# Varying a nanobody against a bacterial Mrr domain protein

A glutamine sat in a loop just beyond a short helix of the target, within reach of both the CDR2 and CDR3 loops of the starting nanobody. The target was a bacterial protein containing a type IV restriction endonuclease Mrr domain. The structures and binding effects described here all came from prediction, so they are plausible estimates and none was measured.

Target sequence: MPWFDIIELLNRDPAVAHQIHARKWEEIIAGAYERAGFDEVTLTPRSGDLGRDVIAVKRGLGIVRVIDQVKAYGPGHLVTADDVRALLGVLQGDKASKGFLTTTSDFAPKLCDDILLKPFMPAQLELINGKALLARLRELAKKA

Starting nanobody: EVQLVESGGGLVQAGGSLRLSCVASGILVKYHLMAWYRQPPGNERDWVATIFREKLLYADSVKGRFTVSRDNAKNTLYLQMNSLEPEDTATYYCWDAKNDIWGQGTLVTVSS

Predicted structure:
Amino acid sequence: MPWFDIIELLNRDPAVAHQIHARKWEEIIAGAYERAGFDEVTLTPRSGDLGRDVIAVKRGLGIVRVIDQVKAYGPGHLVTADDVRALLGVLQGDKASKGFLTTTSDFAPKLCDDILLKPFMPAQLELINGKALLARLRELAKKA
Amino acid sequence: EVQLVESGGGLVQAGGSLRLSCVASGILVKYHLMAWYRQPPGNERDWVATIFREKLLYADSVKGRFTVSRDNAKNTLYLQMNSLEPEDTATYYCWDAKNDIWGQGTLVTVSS
């Protein structure tokens, strides 16, 4: 419920994204996975989380396990290649099907063309910046 | 340290009015996205109203009856509640979105 109203504020003023605490963003993103039809969605505890902010599982012919790591950075604070490499380590340790690194800001230039990261994209790893995050949340809100 | 302290709750008859206050310390409410939430007995916490800069948003259930405002000199957020109904009975909380900090809440009971 509350995240639909936050989406309305974001549509009017994108700067709102930076007025919301990181823990609330994790809740909003978890809610987005629930609305997208994932069967089990877990917010990891604040302490001891091992870099797995949202864990989403969808069951069908097989099991799809997604980890979404959330970086609620301020304006101009870009997600770095080091942040993305850390997520890759988590995906291997957790045996996740796919990982998302989701940020309210943006990614360092040419991160998607990085020769060490590119082989994992988009099949195993996907990067979601603030504009893409808002577009995704807006689309999911329409399914109500 | 950020603290939010709500007050102004109480018992009121249906059709009545109350004004809730949320006094903030450790932040300036002028610069933060602030909201009111309420939790009816035995239920989930529901969004009521949001204020950020000049923008005001209200839940459909309170639109036209409730008004959120702030007094920057007193660093205080207000919720004016008019035409109260028994369904408005709840503990009311103010929330600072940037710090994810809640007040202790103030109980509003609306009798029929």

Residues are numbered sequentially along each chain, without an antibody numbering scheme.

That glutamine was the target's Q19. In the starting model, the binder's K98 and A97 made backbone hydrogen bonds with Q19 and H21, respectively. In CDR2, the binder's F52 lay against the target's V16 and Q19, while R53 formed a salt bridge with the target's D13. The starting design served as the first running best.

## 1. N99T

The CDR3 replacement N99T left predicted binding essentially unchanged. Asparagine had only grazed the target's H21 and R23, and threonine grazed H21 alone. The binder's D100 also came near the like-charged E27 of the target. Exchanging small polar side chains at the edge of the interface apparently mattered little, and the starting design remained the running best.

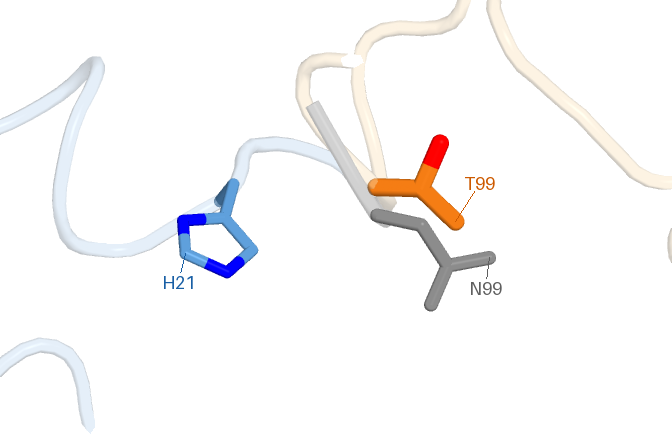
N99T beside the target's H21, with the old side chain in gray, the new one in orange and target residues in blue. The close-ups each come from a single predicted structure, whose polar contacts are dashed; the text goes by what most predictions agree on, which may be fewer bonds.

## 2. Y31D and K55N

Together, Y31D in CDR1 and K55N in CDR2 were predicted to strengthen binding greatly. Position 31 only brushed the target's Q19, whether as tyrosine or aspartate. K55 had rested against the target's R12, and N55 reached L9 as well. New contacts also joined the binder's L33, T50 and F52 to the target's V16, M1 and D13, respectively.

Removing a positive charge beside an arginine may have relieved repulsion and let CDR2 settle closer, although the two replacements were not tested separately. Both were carried forward in the new running best.

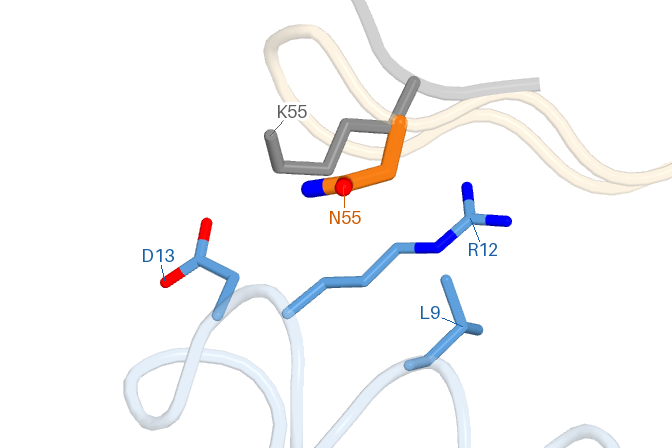
K55N with the target's L9, R12 and D13.

## 3. L33T

Predicted binding was sharply reduced by L33T in CDR1. Leucine had lain against the target's V16, whereas the threonine variant could not be placed on the target with confidence. A shorter, more polar side chain may have removed hydrophobic support for the interface or the neighboring loops, but without a reliable structure this remained conjecture. L33 was retained.

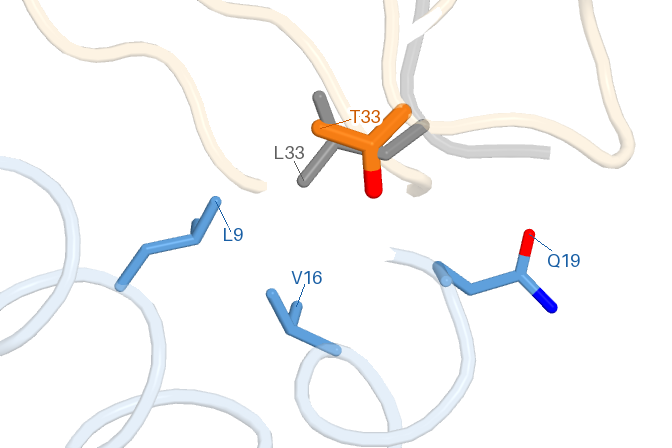
L33T with the target's L9, V16 and Q19.

## 4. T50M and L57M

The CDR2 pair T50M and L57M was predicted to boost binding. T50 had touched the target's M1, and methionine extended that contact to L9. At position 57, methionine kept leucine's contacts with the target's D5 and L9 and added E8. The binder's L33 lost touch with V16, as did N55 with R12.

Long, flexible, nonpolar side chains plausibly fitted well around L9 on the target's first helix, though neither replacement could be credited alone. This variant became the running best.

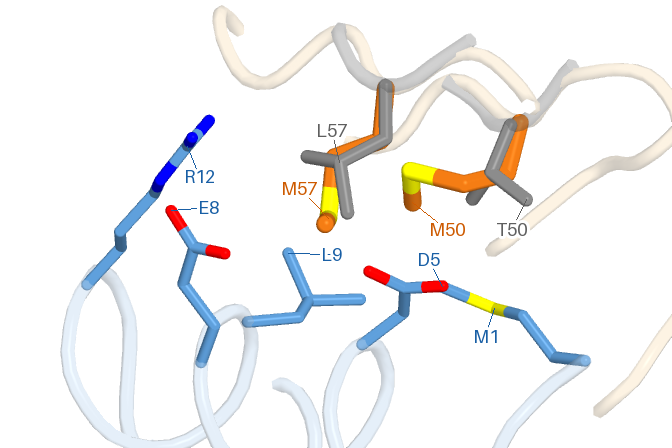
L57M and T50M with the target's M1, D5, E8, L9 and R12.

## 5. D100R

D100R, a charge reversal in CDR3, was predicted to be strongly deleterious. Aspartate had rested against the target's H21. Arginine also reached R23, but brought its positive charge close to the target's R46. Although the binder's L33 gained contacts with Q19, the A97 backbone hydrogen bond to H21 disappeared, along with the contacts of W47 with D5 and F52 with D13.

Repulsion from this basic patch of the target probably unsettled the interface. The running best kept D100.

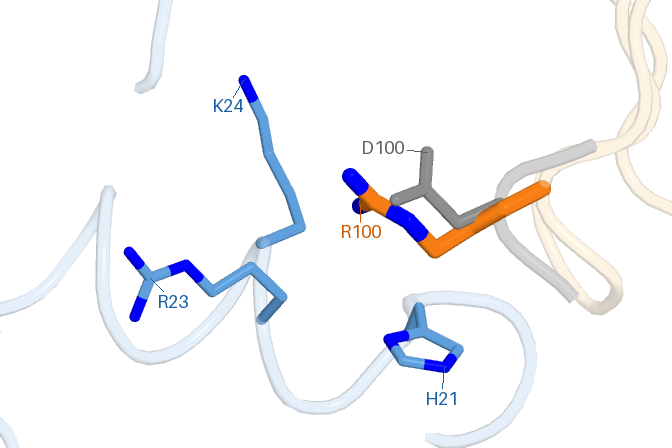
D100R with the target's H21, R23 and K24.

## 6. M50W

Placing tryptophan in CDR2 with M50W was predicted to weaken binding. Methionine had touched the target's M1 and L9, while tryptophan lay against D5, I6 and L9. The binder's framework lost its hold on M1, both the Y37 hydrogen bond to its backbone and the W47 contact. A new salt bridge linked the binder's D100 to the target's K24.

The bulky ring seemed to gain helix contacts at the expense of the target's N-terminus, an unfavorable trade in this background. M50 stayed.

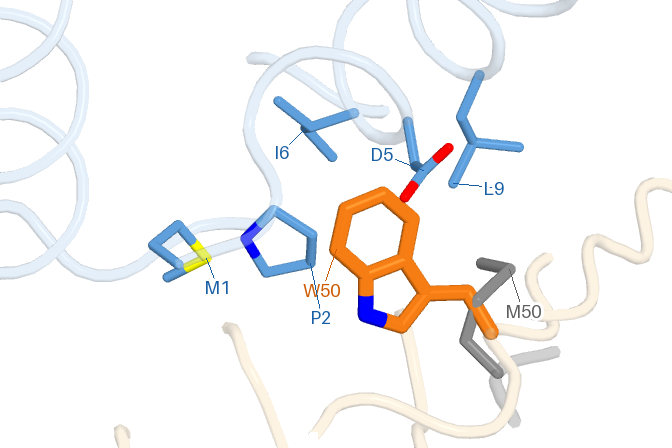
M50W with the target's M1, P2, D5, I6 and L9.

## 7. F52S and N99F

Combining F52S in CDR2 with N99F in CDR3 was predicted to diminish binding severely. F52 had covered the target's D13, A15, V16 and Q19, but serine merely skimmed L9 and V16. Phenylalanine at position 99 touched H21 as lightly as asparagine had. The binder's L33 and M50 picked up contacts, while Y37 and W47 lost theirs with the target's N-terminus.

Loss of the broad ring at position 52 was the likelier cause, though this pair could not establish it. Neither replacement was kept.

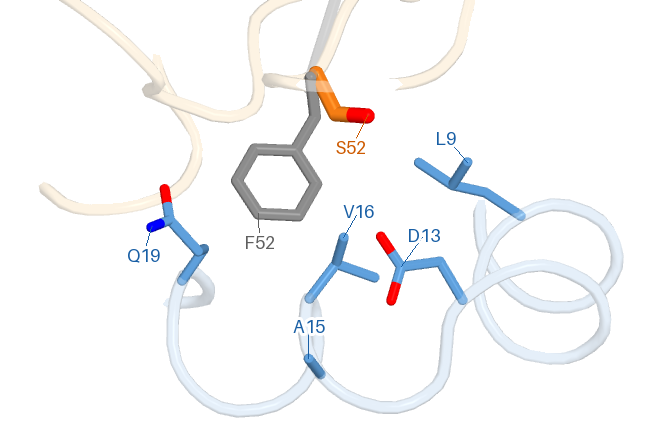
F52S with the target's L9, D13, A15, V16 and Q19.

## 8. F52M

With F52M alone, predicted binding was again greatly reduced. Methionine kept the contact with the target's Q19 but gave up D13, A15 and V16. The binder's N55 lost a hydrogen bond to D13, and new contacts of L33 with L9 and N55 with R12 did not compensate.

Hydrophobic character alone thus appeared insufficient. A flat aromatic ring probably covered this short helix in a way that a narrow, flexible chain could not. The running best was unchanged.

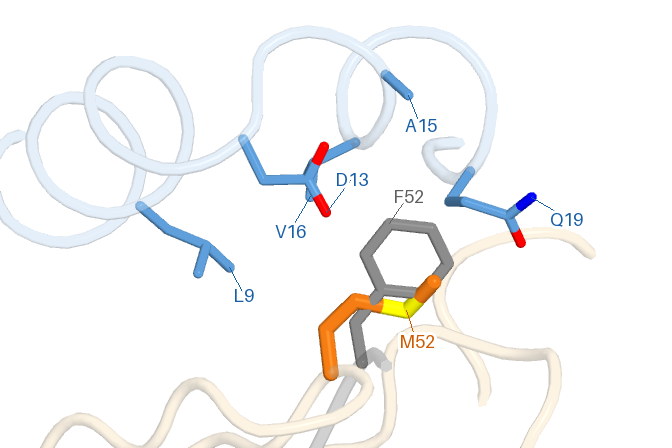
F52M with the target's L9, D13, A15, V16 and Q19.

## 9. D31S

The CDR1 replacement D31S was predicted to be deleterious. Aspartate and serine both made only glancing contact with the target's Q19, so the contacts did not explain the difference. An effect of charge or loop shape was possible, and D31 was kept.

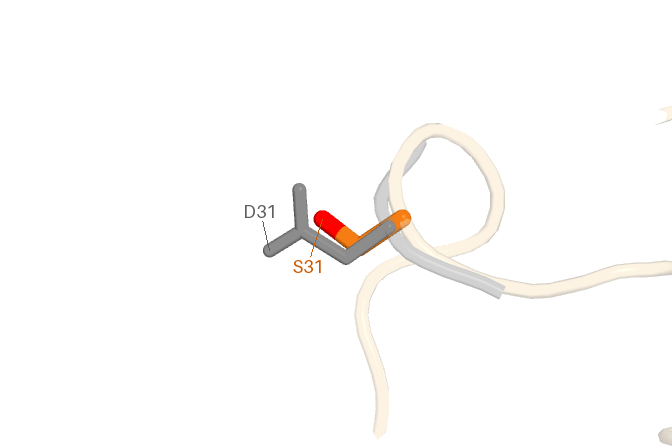
D31S, with no target residue close enough to be drawn.

## 10. D100Y

D100Y in CDR3 was predicted to diminish binding. Where aspartate had touched only the target's H21, tyrosine spread across H21, R23, K24 and E27 and formed a hydrogen bond to E27. The binder's F52 lost contact with D13.

Like arginine, tyrosine reached more of the target but removed a negative charge near basic residues. That charge was probably worth more than the added surface, and aspartate stayed.

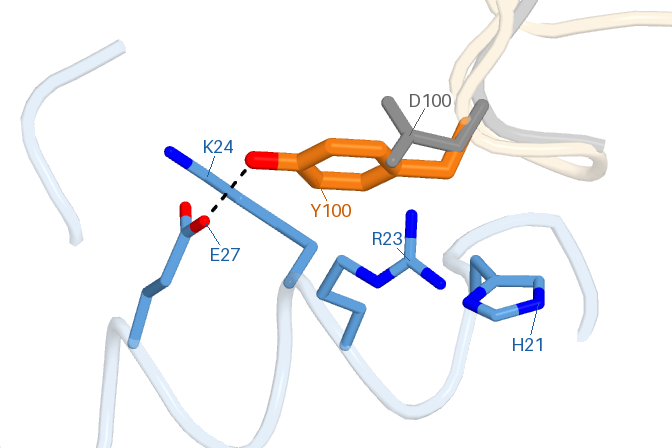
D100Y with the target's H21, R23, K24 and E27.

## 11. A97G

Predicted binding was reduced when A97G removed a methyl group from CDR3. The backbone hydrogen bond with the target's H21 survived. Farther away, the binder's Y37 gained a contact with M1 and W47 lost one with P2.

These shifts offered no clear explanation. Glycine may have made the loop more flexible and therefore costlier to hold in its bound shape. The running best retained A97.

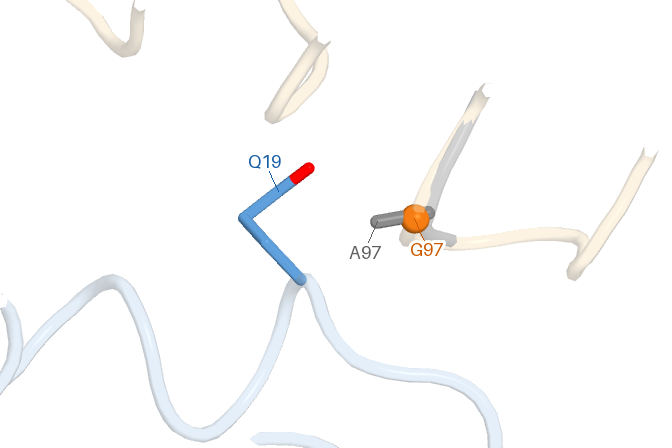
A97G with the target's Q19.

## 12. W95Q

At the base of CDR3, W95Q was predicted to be beneficial. Tryptophan had only brushed the target's K24, and glutamine made no consistent contact with the target. Elsewhere, the binder's L33 gained a backbone hydrogen bond and close contact with Q19, and D100 formed a salt bridge with the target's R46. F52 lost its contact with D13.

The benefit was presumably indirect, with the smaller side chain letting CDR1 and CDR3 seat differently. This variant became the running best.

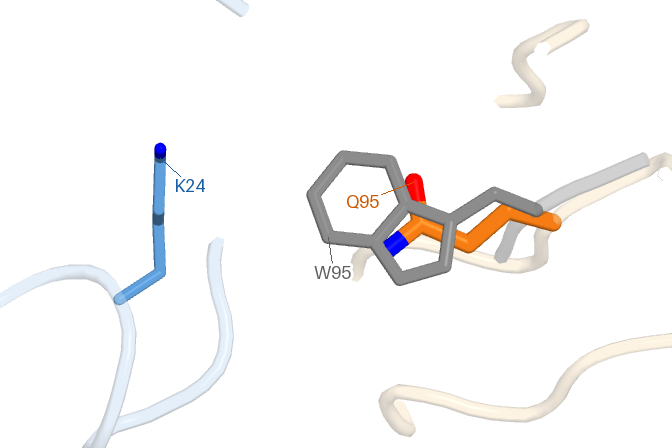
W95Q with the target's K24.

## 13. F52Y and R53K

The conservative CDR2 replacements F52Y and R53K were together predicted to be neutral. Tyrosine kept the contacts with the target's V16 and Q19 but not A15, and lysine did not maintain arginine's salt bridge with D13. The binder's L56 gained a backbone hydrogen bond to R12, while D100 switched its salt bridge from R46 to R23.

The result fitted a preference for an aromatic ring at position 52 and suggested that the R53 salt bridge was dispensable in this setting. The pair was not carried forward.

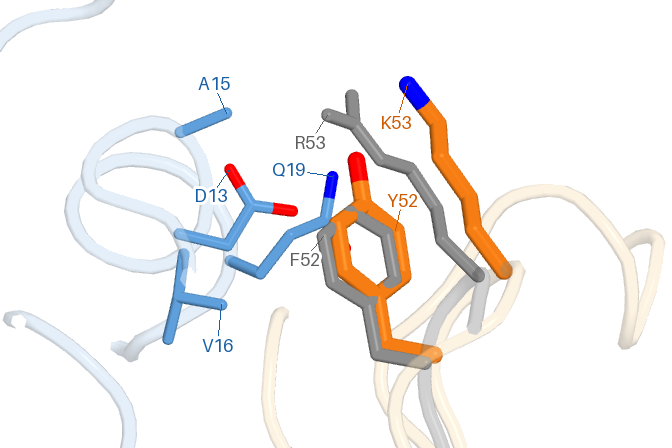
F52Y and R53K with the target's D13, A15, V16 and Q19.

## 14. H32N

H32N in CDR1 made no appreciable difference to predicted binding. Both side chains lay at the fringe of the target's Q19. The binder's D31 lost a backbone hydrogen bond to Q19 and D100 lost its salt bridge with R46, which suggested that neither interaction was essential. H32 stayed in the running best.

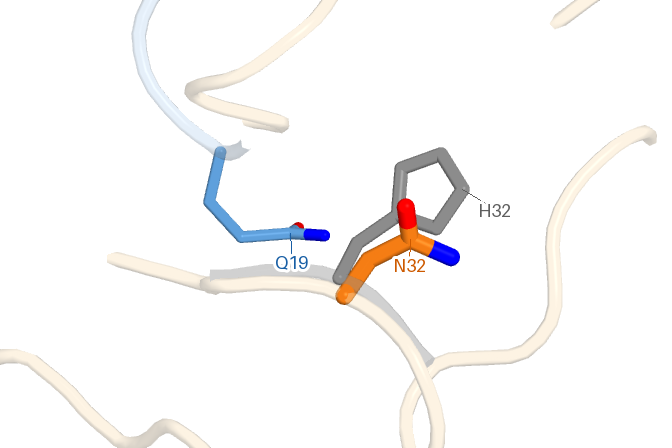
H32N with the target's Q19.

## 15. M50W and A97S

When M50W in CDR2 was paired with A97S in CDR3, predicted binding was about the same as for the running best. Tryptophan touched the target's P2, D5, I6 and L9, and again gave up M1, as did the binder's Y37, W47 and M57. Serine preserved the backbone hydrogen bond with H21. New contacts linked the binder's L33 to L9, F52 to D13 and the L56 backbone to R12.

These gains may have offset the losses at M1. Because both S97 and Q95 were absent from the earlier M50W variant, the milder outcome could not be assigned to either. The running best stood.

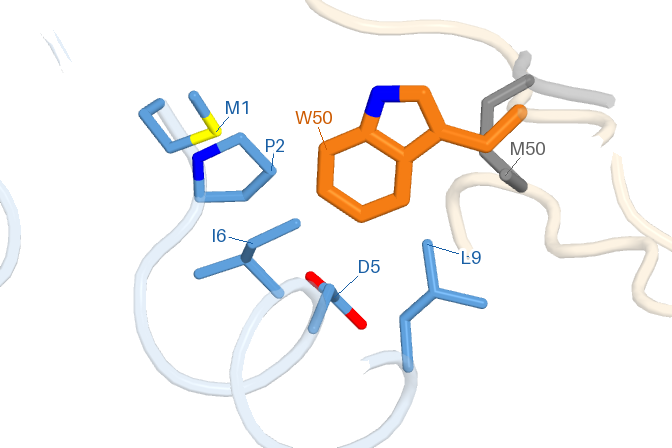
M50W with the target's M1, P2, D5, I6 and L9.

## 16. K98L and N99Y

The CDR3 pair K98L and N99Y was predicted to leave binding unchanged. Like lysine, leucine lay against the target's Q19 and shared a backbone hydrogen bond with it. Tyrosine at position 99 stayed as peripheral to H21 as asparagine. This stretch seemed to work mainly through its backbone, and neither replacement was adopted.

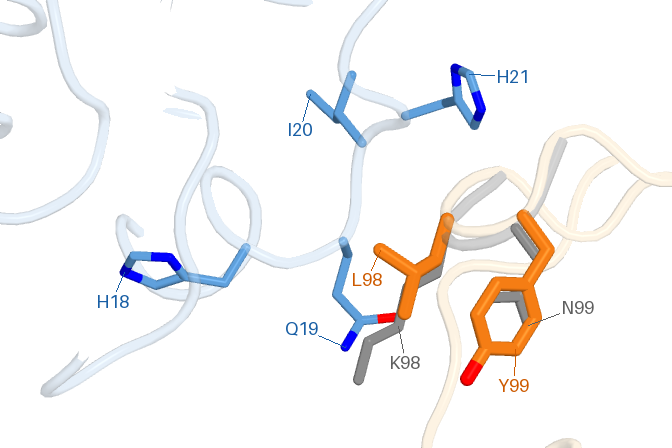
K98L and N99Y with the target's H18, Q19, I20 and H21.

## The best design and the target's preferences

The best design overall was variant 12, which carried Y31D, T50M, K55N, L57M and W95Q. It was predicted to bind far more strongly than the starting nanobody, and its interface was modelled with confidence.

Final nanobody: EVQLVESGGGLVQAGGSLRLSCVASGILVKDHLMAWYRQPPGNERDWVAMIFRENLMYADSVKGRFTVSRDNAKNTLYLQMNSLEPEDTATYYCQDAKNDIWGQGTLVTVSS

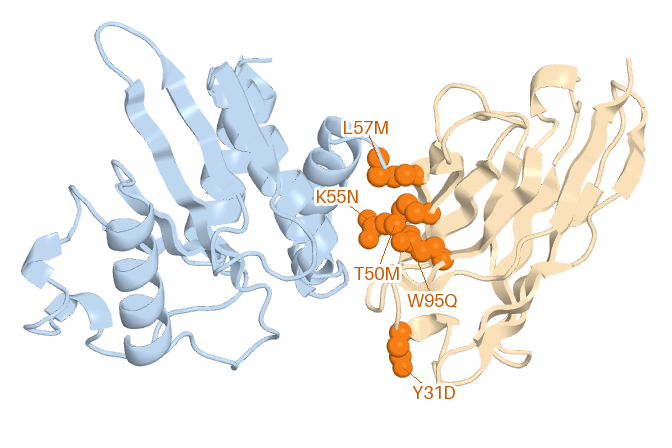
The whole final complex, with the target in pale blue, the binder in pale orange and side chains that differ from the start as orange spheres.

Around the target's N-terminus and first helix, the predictions favored flexible, nonpolar side chains. The binder's M50 and M57 covered M1 and L9, supported by the framework residues Y37 and W47. Across the target's A15, V16 and Q19, they favored an aromatic ring at binder position 52. The neutral N55 nearby hydrogen-bonded to D13, although its benefit was only seen together with D31.

The target's Q19 and H21 were held by backbone hydrogen bonds from CDR1 and CDR3. Here the predictions preferred aspartate to serine at binder position 31, leucine to threonine at 33, glutamine to tryptophan at 95 and alanine to glycine at 97. Positions 32, 98 and 99 tolerated change. Facing the target's basic R23, K24 and R46, position 100 fared best with a negative charge.

The predictions most strongly disfavored a positive charge at position 100, loss of the ring at 52 and threonine at 33. Bulky side chains that simply touched more of the target, such as W50 and Y100, brought no predicted gain.